The target is a virion structural protein: MSLTYSEMIRGQLLTATPTSYYSAPTNASASIQAVTANNPTGAAVVVDLYKVPSGSAADGTTKIASRTVPAGTTVTLFDALNHKLQSGTALFAAGNGCGLNVSGVEYIPE

The starting binder is an antibody Fv: VH: QVQLVQSGAEVKKPGASVKVSCKAFGYTFTDDIIHWVRQAPGQGLEWVGWIYPEEGITRYAQKFQGRVTMTRDTSISTAYMELSRLRSDDTAVYYCAREYLGGESGFDSWGQGTMVTVSS VL: DIQMTQSPSSVSASVGDRVTIACQASQYIDDRLNWYQQRPGKAPQLLIYKASSLESGVPSRFSGSGSGTDFTLTINSLQPEDFATYYCQQYFLASHTFGGGTKLEIK

Backbone model:
């Protein structure tokens, strides 16, 4: 097994609609280590993050974090830390106008 | 029904401080942002700042930085704005207003306003 | 800070008229603009958020349009209760600013 550091989501501008921004690669799994959301807008925004297995949807059953980000602030989505993604599992996010950054490790067997 | 009820009118001398209260009804006080906006007689609206009651964090307009303090008491669903070193041009009606987080909306509920008069 | 310029500063109109009020931002604000109505002696009330979205309970004769830097509020078929002062507000930056207001008076 080898480990590589991954910028799983690189400075992504979010919309209001849950949208996929990362999928764990074929034959790899991943672990989330850091998640920050920055709100540069003048209104508070709720940022949602979903861990969505292949064939599933971004909904209440796949939501792993939800946090209010007040206007002009940056927060950590603590509830998402250390979540594991199997091959093909995606990260969906929503939070209109916020910037999302996610980093972690990818595990490649053999 | 959402309602914000403010404390009564104040008359102050220059150099004094004033503390205005804003009590929230009809929603979970810690869910939404409380803004403060003032209006001098015959003038337009001027944003003072906001407080997020859940975390107690604040942001102030640059003009008021160093003279304004916003606080809250979540046990009685009340926000406060204190303005220090009052000047005659601080004479205004001070409003609290709610920013509802469910829709990225503007200030959908306003208090009735508190007149603060600063006179020598 | 983003400056918001409203025009005209006042307008006289009759019941049944159509009125358009303009608001211009000093820089790009996307659609992050609200409109408020303030009747004499009363607190402001939200009319429109996100440039064009009508707040619940606001009559359909009110509409908003624009994006970027130029915005308008339109009132179709004025009613007696519409004679008030109207303010735009940007929330593109965390430091909010309001326009100077437009007073709508009965002719």
């Amino acid at each position: 097994m080898s480990l590589t550091y991954s910028e799983m989501i690189r400075g992504q501008l979010l919309t209001a609609t849950p949208t996929s921004y990362y999928s764990a690669p074929t034959n790899a799994s991943a672990s989330i280590q850091a998640v920050t959301a920055n709100n540069p807008t003048g209104a508070a925004v709720v940022v949602d993050l979903y861990k969505v297995p292949s064939g599933s949807a971004a909904d209440g059953t796949t939501k792993i974090a939800s946090r209010t980000v007040p206007a002009g602030t940056t927060v950590t989505l603590f509830d998402a830390l250390n979540h594991k993604l199997q091959s093909g599992t995606a990260l969906f996010a929503a939070g209109n106008g916020c910037g999302l950054n996610v980093s972690g490790v990818e595990y490649i067997p053999e | 029904q959402v309602q914000l009820v403010q404390s009564g009118a104040e008359v102050k001398k220059p150099g004094a401080s004033v503390k205005v209260s804003c009590k929230a009804f009809g929603y979970t006080f810690t869910d939404d942002i409380i803004h403060w906006v003032r209006q001098a007689p015959g003038q337009g609206l001027e944003w003072v700042g906001w407080i997020y009651p859940e975390e107690g964090i604040t942001r102030y307009a640059q003009k008021f930085q160093g003279r304004v303090t916003m606080t809250r008491d979540t046990s009685i669903s009340t926000a406060y704005m204190e303005l220090s070193r009052l000047r005659s041009d601080d004479t205004a009606v001070y409003y609290c207003a709610r920013e509802y987080l469910g829709g990225e909306s503007g200030f959908d509920s306003w208090g009735q306003g508190t007149m603060v008069t600063v006179s020598s | 800070d983003i400056q918001m310029t409203q025009s005209p500063s006042s307008v006289s109109a009759s019941v049944g008229d159509r009125v358009t009020i303009a608001c211009q931002a000093s820089q790009y604000i996307d659609d992050r603009l609200n409109w408020y109505q303030q009747r004499p002696g009363k607190a402001p009330q939200l009319l429109i958020y996100k440039a064009s979205s009508l707040e619940s309970g606001v009559p359909s004769r009110f509409s908003g349009s624009g994006s970027g830097t130029d915005f308008t509020l339109t009132i179709n078929s004025l009613q007696p209760e519409d004679f008030a002062t109207y303010y735009c507000q940007q929330y593109f930056l965390a430091s909010h600013t309001f326009g100077g207001g437009t007073k709508l008076e009965i002719k």

The site centres on the target loop from P40 to A44 and a second target stretch, R67 to T73, where strands flank a turn at P70 and A71. Target V46, N96 and G97 complete the surface. Numbering runs sequentially along each chain, without an antibody scheme. All structures here are computed, as is every judgement of whether a mutation strengthens, weakens or preserves binding; nothing is measured.

Trial 1 makes VH I33W+W50V+E104L in the starting design, our baseline. VH I33 rests on target A44, VH W50 lies against target P70, and VH E104 hydrogen-bonds to target N96. The variant scores far below the baseline. It has no reliable pose, so explanations are inferences: tryptophan may crowd VH 33, valine offers the proline no aromatic face, and a leucine side chain cannot hydrogen-bond.

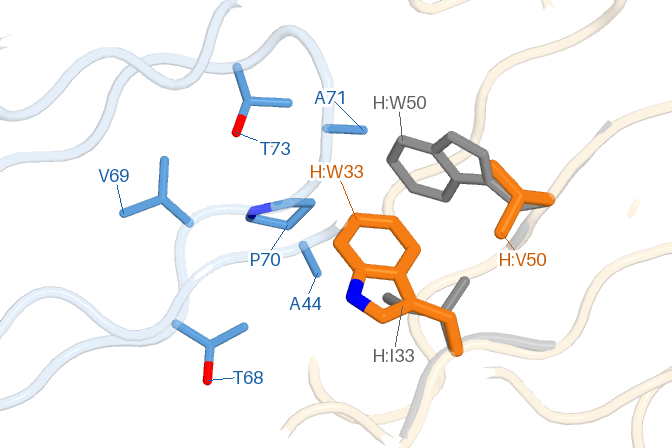
VH I33W+W50V overlaid on the baseline pose near target A44 and P70, with old side chains gray, new ones orange and target residues blue. The close-ups each come from a single predicted structure, whose polar contacts are dashed; the text counts only contacts that most of the models share.

Trial 2, VH I33M+R59S, changes the isoleucine touching target A44 and the arginine that hydrogen-bonds to the target G72 backbone. The pair is predicted to destabilize the complex greatly. No dependable contacts emerge, but serine is probably too short to reach that backbone, and flexible methionine may fit less snugly than isoleucine.

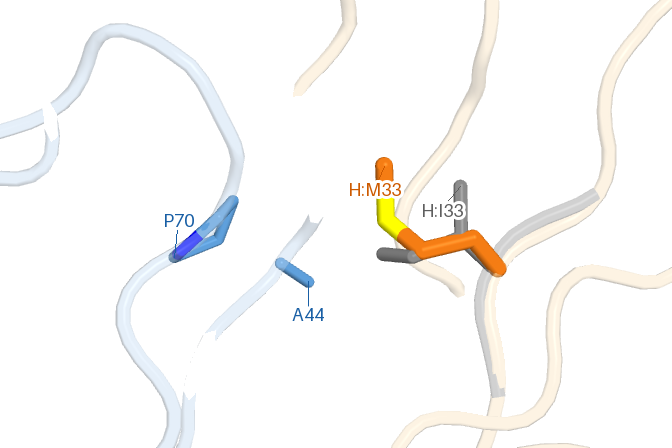
VH I33M overlaid on the baseline pose, with target A44 and P70.

Trial 3 combines VH I33Y with VL Y91H+A94Y. VH I33 contacts target A44, and VL A94 contacts target A71. VL Y91 covers target G42 and A43 and shares a backbone hydrogen bond with that glycine. By the score, the variant is far inferior. Its placement is uncertain; the new tyrosines may be too bulky, while histidine offers a smaller, more polar ring.

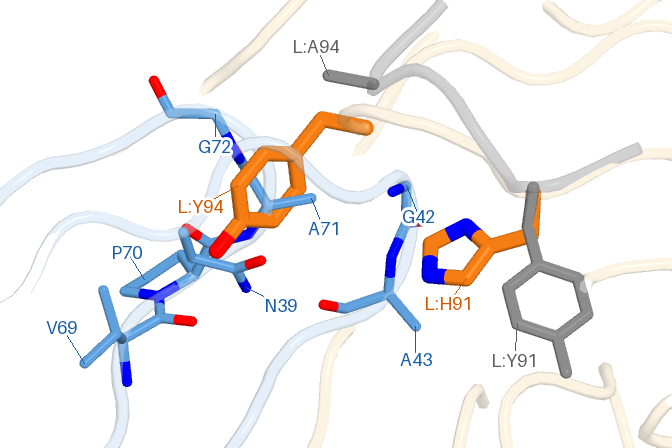
VL Y91H+A94Y superimposed on the baseline pose, beside target G42, A43 and A71.

Trial 4 is VH Y52V+R59K. The tyrosine lies across target T68 and P70, and the arginine bonds to the target G72 backbone. This variant scores below the baseline. Its binding geometry is unresolved, though valine would lack the ring's broad surface, and lysine keeps the charge without arginine's arrangement of hydrogen-bond donors.

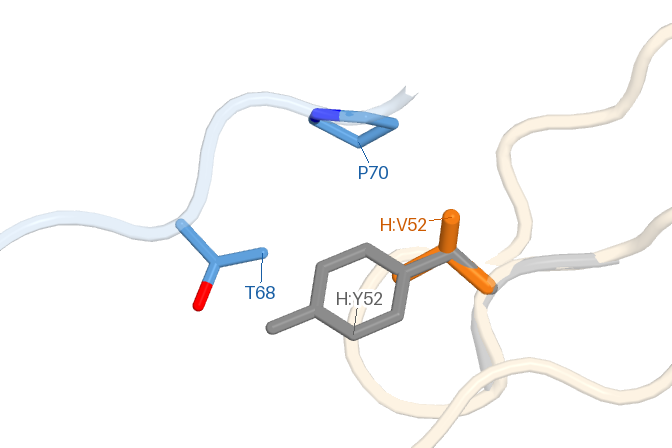
VH Y52V placed on the baseline pose, with target T68 and P70.

Trial 5, VL F92Y+A94N, alters CDR-L3, where the phenylalanine makes a backbone hydrogen bond with target G42 and the alanine meets target A71. A large destabilization of the complex is predicted. There is no trustworthy pose to inspect. Tyrosine could in principle keep a backbone bond, but both mutations add polar groups that may find no partner.

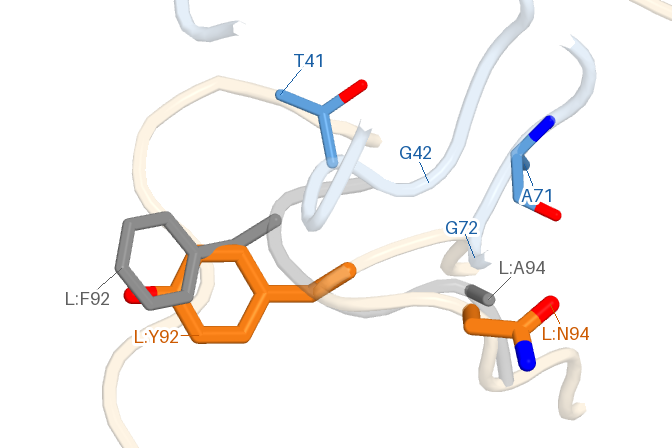
VL F92Y+A94N with target T41, G42, A71 and G72.

Trial 6 makes VL L93S+H96L. VL L93 only grazes target T41 and G42, while VL H96 presses against that glycine and hydrogen-bonds to its backbone. The variant scores far above the baseline and replaces it, so both mutations carry forward. VL S93 now makes a backbone hydrogen bond with target G42, and VL L96 keeps the packing without histidine's bond. VL F92 loses its bond to the glycine, and VL A94 eases off target A71. Perhaps CDR-L3 settles differently, with leucine cheaper to bury than histidine, but neither mutation can be credited alone.

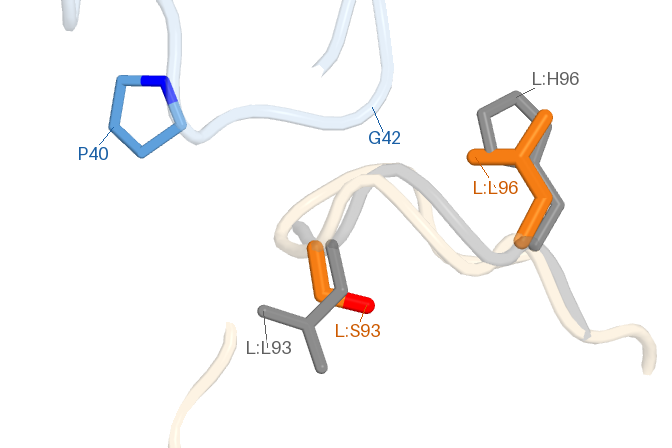
VL L93S+H96L with target P40 and G42.

Trial 7 joins VH R59H+E99R to VL Y91W. VH R59 bonds to target G72, VH E99 touches target A43 and hydrogen-bonds to the target A44 backbone, and VL Y91 holds target G42 and A43. The result is far inferior by the score. With no reliable pose, we can only suggest that arginine cannot replace glutamate as a hydrogen-bond acceptor, or that tryptophan crowds the target loop.

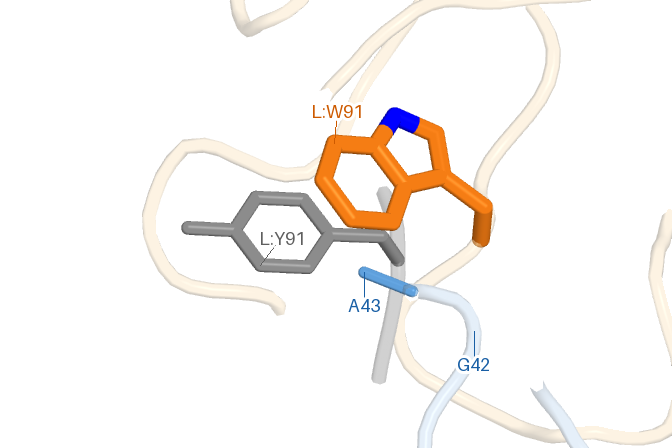
VL Y91W with target G42 and A43.

Trial 8 pairs VH E99V with VL R32L. The glutamate engages target A43 and A44, and the arginine leans on target T41. These mutations are predicted to destabilize the complex severely. The new contacts are uncertain, but both replacements are shorter and nonpolar, and valine cannot reproduce the glutamate's side-chain hydrogen bond.

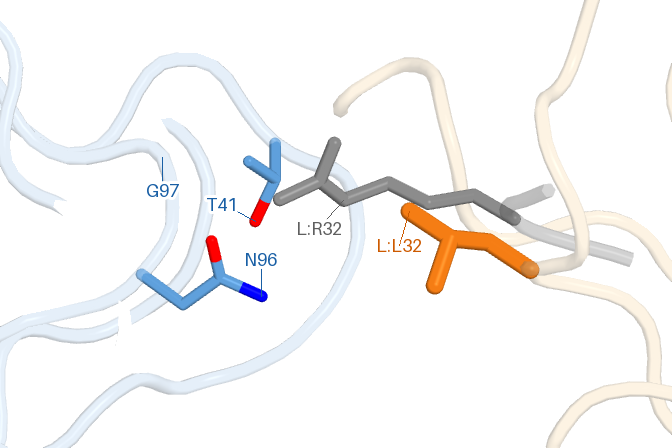
VL R32L with target T41, N96 and G97.

Trial 9 takes VH E99Q with VL A94D. The glutamate bonds to the target A44 backbone, while the alanine now only skims target P40 to G42, A71 and G72. The variant falls far below the baseline in score and has no settled pose. Glutamine preserves glutamate's size, so charge may matter at VH 99; equally, aspartate may be costly to bury at VL 94.

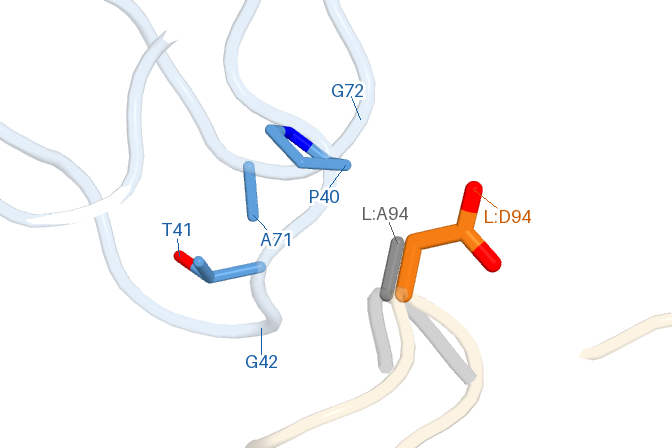
VL A94D overlaid on the baseline pose, among target P40 to G42, A71 and G72.

Trial 10 combines VH R59H+L101I with VL S93D. VH R59 bonds to target G72, VH L101 sits against target A44 and T68, and VL S93 pairs its backbone with target G42. This variant is superior by the score and becomes the baseline, with all three mutations. VH H59 has no stable target contact, while VH I101 and VL D93 keep their predecessors' contacts. The bond from VH E104 to target N96, seen in the starting design, reappears. Isoleucine branches at its beta carbon and might steady CDR-H3, although the cause of the gain is not isolated.

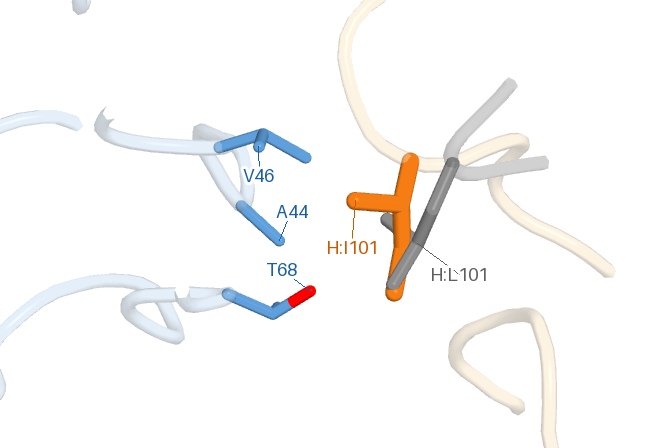
VH L101I with target A44, V46 and T68.

Trial 11 makes VH Y52F and VL D93F. The tyrosine covers target T68 and P70, and the aspartate has the backbone bond to target G42. The score is essentially unchanged, and the baseline stays. Both phenylalanines retain those contacts, and VL A94 adds a backbone hydrogen bond with target P40. The hydroxyl at VH 52 seems dispensable, and VL 93 probably accepts such different side chains because it binds through its main chain.

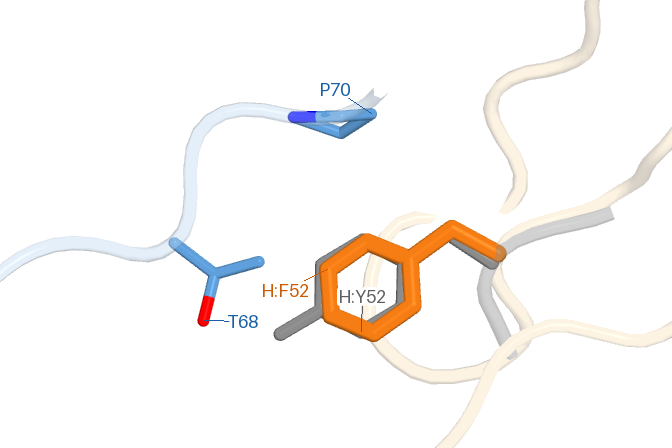
VH Y52F with target T68 and P70.

Trial 12, VH Y52F+E55K, changes the same ring over target T68 and P70, plus a glutamate that forms a salt bridge with target R67 in the baseline. The pair scores far below the baseline. VH F52 keeps its packing, but VH K55 finds no lasting contact and VH I57 leaves target P70. Since phenylalanine is tolerated in trial 11, the likelier cause is the charge reversal, which puts a positive side chain near the target's arginine.

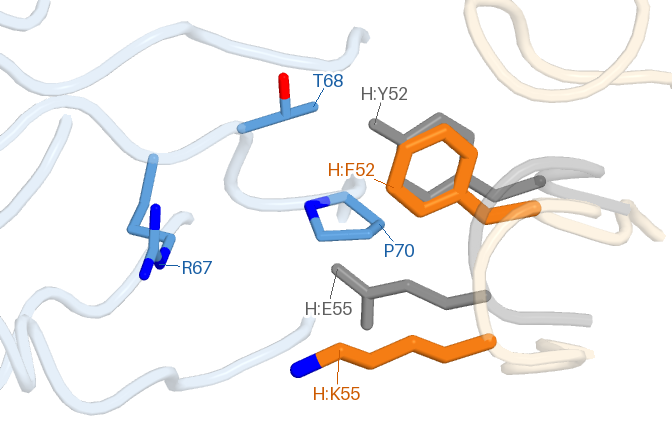
VH Y52F+E55K with target R67, T68 and P70.

Trial 13 introduces VH I57N and VL L96K, where isoleucine rests on target P70 and leucine on target G42. The prediction is a greatly destabilized complex, with no dependable pose. Both mutations make a nonpolar contact polar, and lysine would probably have to shed water beside the glycine with no opposite charge to compensate.

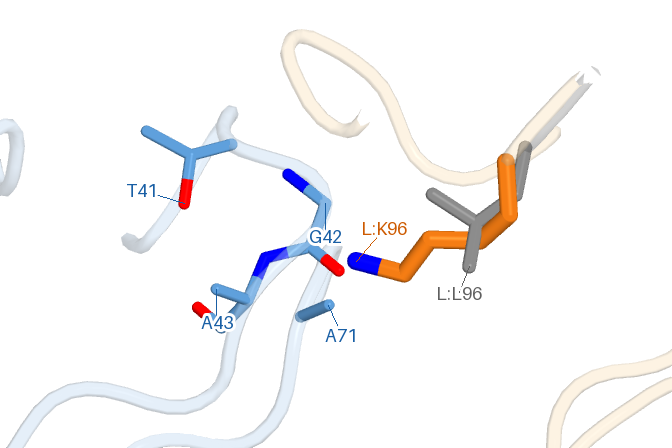
VL L96K superimposed on the baseline pose, near target T41, G42, A43 and A71.

Trial 14 is VL R32W+F92I. The arginine contacts target T41, while the phenylalanine now only brushes target P40 to G42. By the score, this pair is far inferior to the baseline. The pose is too uncertain for contacts to explain why. Tryptophan may not fit beside the threonine, or the phenylalanine may help shape CDR-L3.

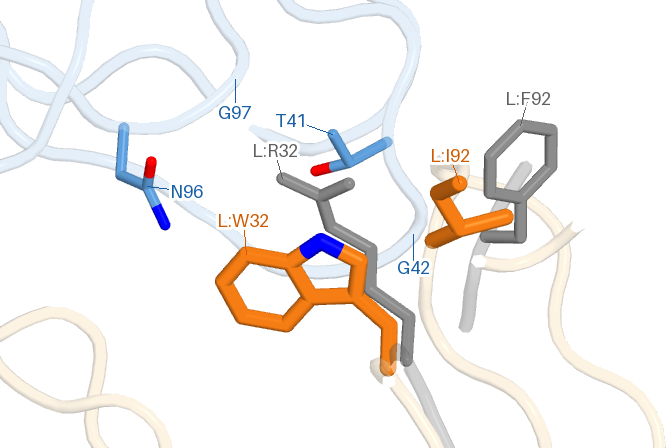
VL R32W+F92I placed on the baseline pose, with target T41, G42, N96 and G97.

Trial 15 makes VH H59R+I101V. The histidine has no persistent target contact, and the isoleucine touches target A44 and T68. The mutations are predicted to stabilize the complex, and both enter the baseline. VH R59 recovers its hydrogen bond to the target G72 backbone, and VH V101 keeps both contacts with one carbon fewer. Arginine's reach is a plausible reason, though the compact, still beta-branched valine may contribute too.

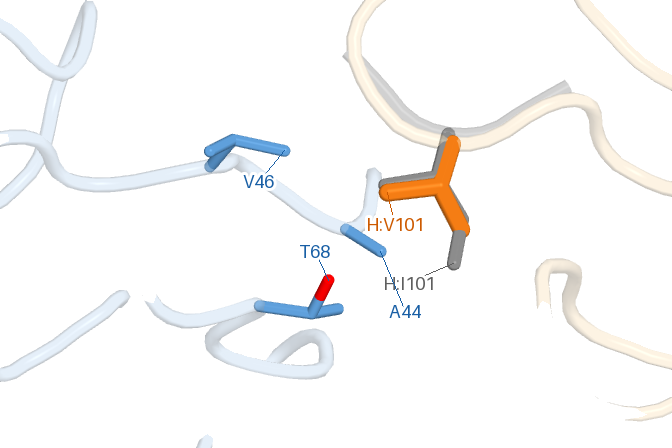
VH I101V with target A44, V46 and T68.

Trial 16 is VH Y52Q+I57Y+V101N. The tyrosine spans target T68 and P70, the isoleucine meets that proline, and the valine contacts target A44 and T68. The variant scores far below the baseline. VH Q52 and Y57 make only glancing contacts. VH N101 touches and hydrogen-bonds to target T68 but leaves target A44. VH W50 also loses its contact with target A71, and VH G102 its backbone bond with target A44. A new hydrogen bond apparently cannot repay so much loosened packing.

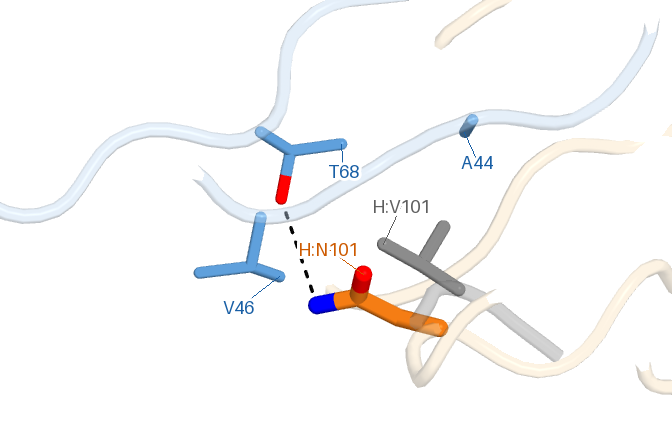
VH V101N with target A44, V46 and T68.

Trial 17 pairs VH E99V with VL A94Q. The glutamate touches target A43 and bonds to target A44, and the alanine again rests on target A71 in this baseline. The variant is far inferior by the score. VL Q94 hydrogen-bonds to the target P40 backbone and touches target G72, but VH V99 makes no steady contact. VH I57 loses target P70, and VH G102 loses its bond to target A44. Every variant replacing VH E99 fares badly, suggesting that it anchors CDR-H3, although it is never changed alone.

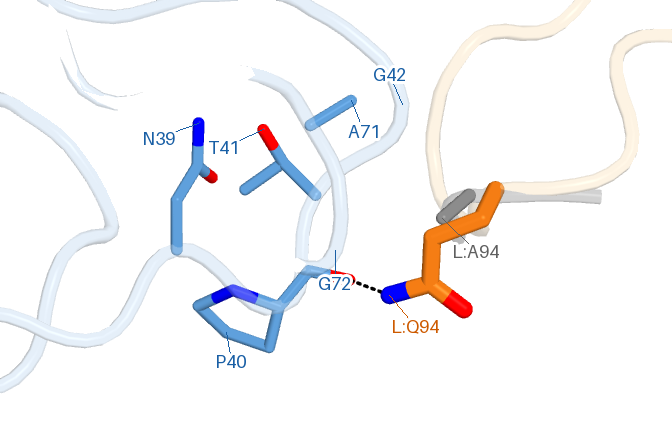
VL A94Q with target P40, G42, A71 and G72.

The best design overall comes from trial 15. It differs from the start by VH L101V and VL L93D+H96L, scores far above it, and has a confidently predicted interface.

Its sequence is: VH: QVQLVQSGAEVKKPGASVKVSCKAFGYTFTDDIIHWVRQAPGQGLEWVGWIYPEEGITRYAQKFQGRVTMTRDTSISTAYMELSRLRSDDTAVYYCAREYVGGESGFDSWGQGTMVTVSS VL: DIQMTQSPSSVSASVGDRVTIACQASQYIDDRLNWYQQRPGKAPQLLIYKASSLESGVPSRFSGSGSGTDFTLTINSLQPEDFATYYCQQYFDASLTFGGGTKLEIK

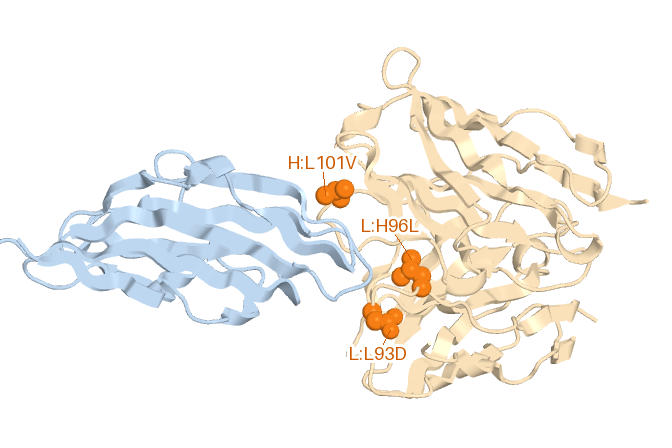
The whole final complex, with the target pale blue, the binder pale orange and the side chains that differ from the start as orange spheres.

What does this target want? Along its P40 to A44 loop, small side chains leave the backbone accessible, and the predictions favor hydrogen bonds to it with close packing around them. VL Y91 and D93 bond to target G42 through their main chains, while VH E99 and G102 bond to target A44. The favored side chains are glutamate at VH 99, tyrosine at VL 91, and aliphatic ones at VH I33, VH V101 and VL L96, with VL R32 against target T41. VL 93 appears permissive.

Around target P70, the predictions favor aromatic rings at VH 50 and 52, isoleucine at VH 57, and a small alanine at VL 94 beside target A71. Polar partners complete the interface: VH E55 for target R67, VH R59 for the target G72 backbone, and VH E104 for target N96.

Because the mutations come in groups, these preferences remain inferences. The predictions argue against replacing VH E99, placing positive charge at VH 55 or VL 96, enlarging VH 33 or VL 94, and trading nonpolar packing on target A44 and P70 for polar side chains.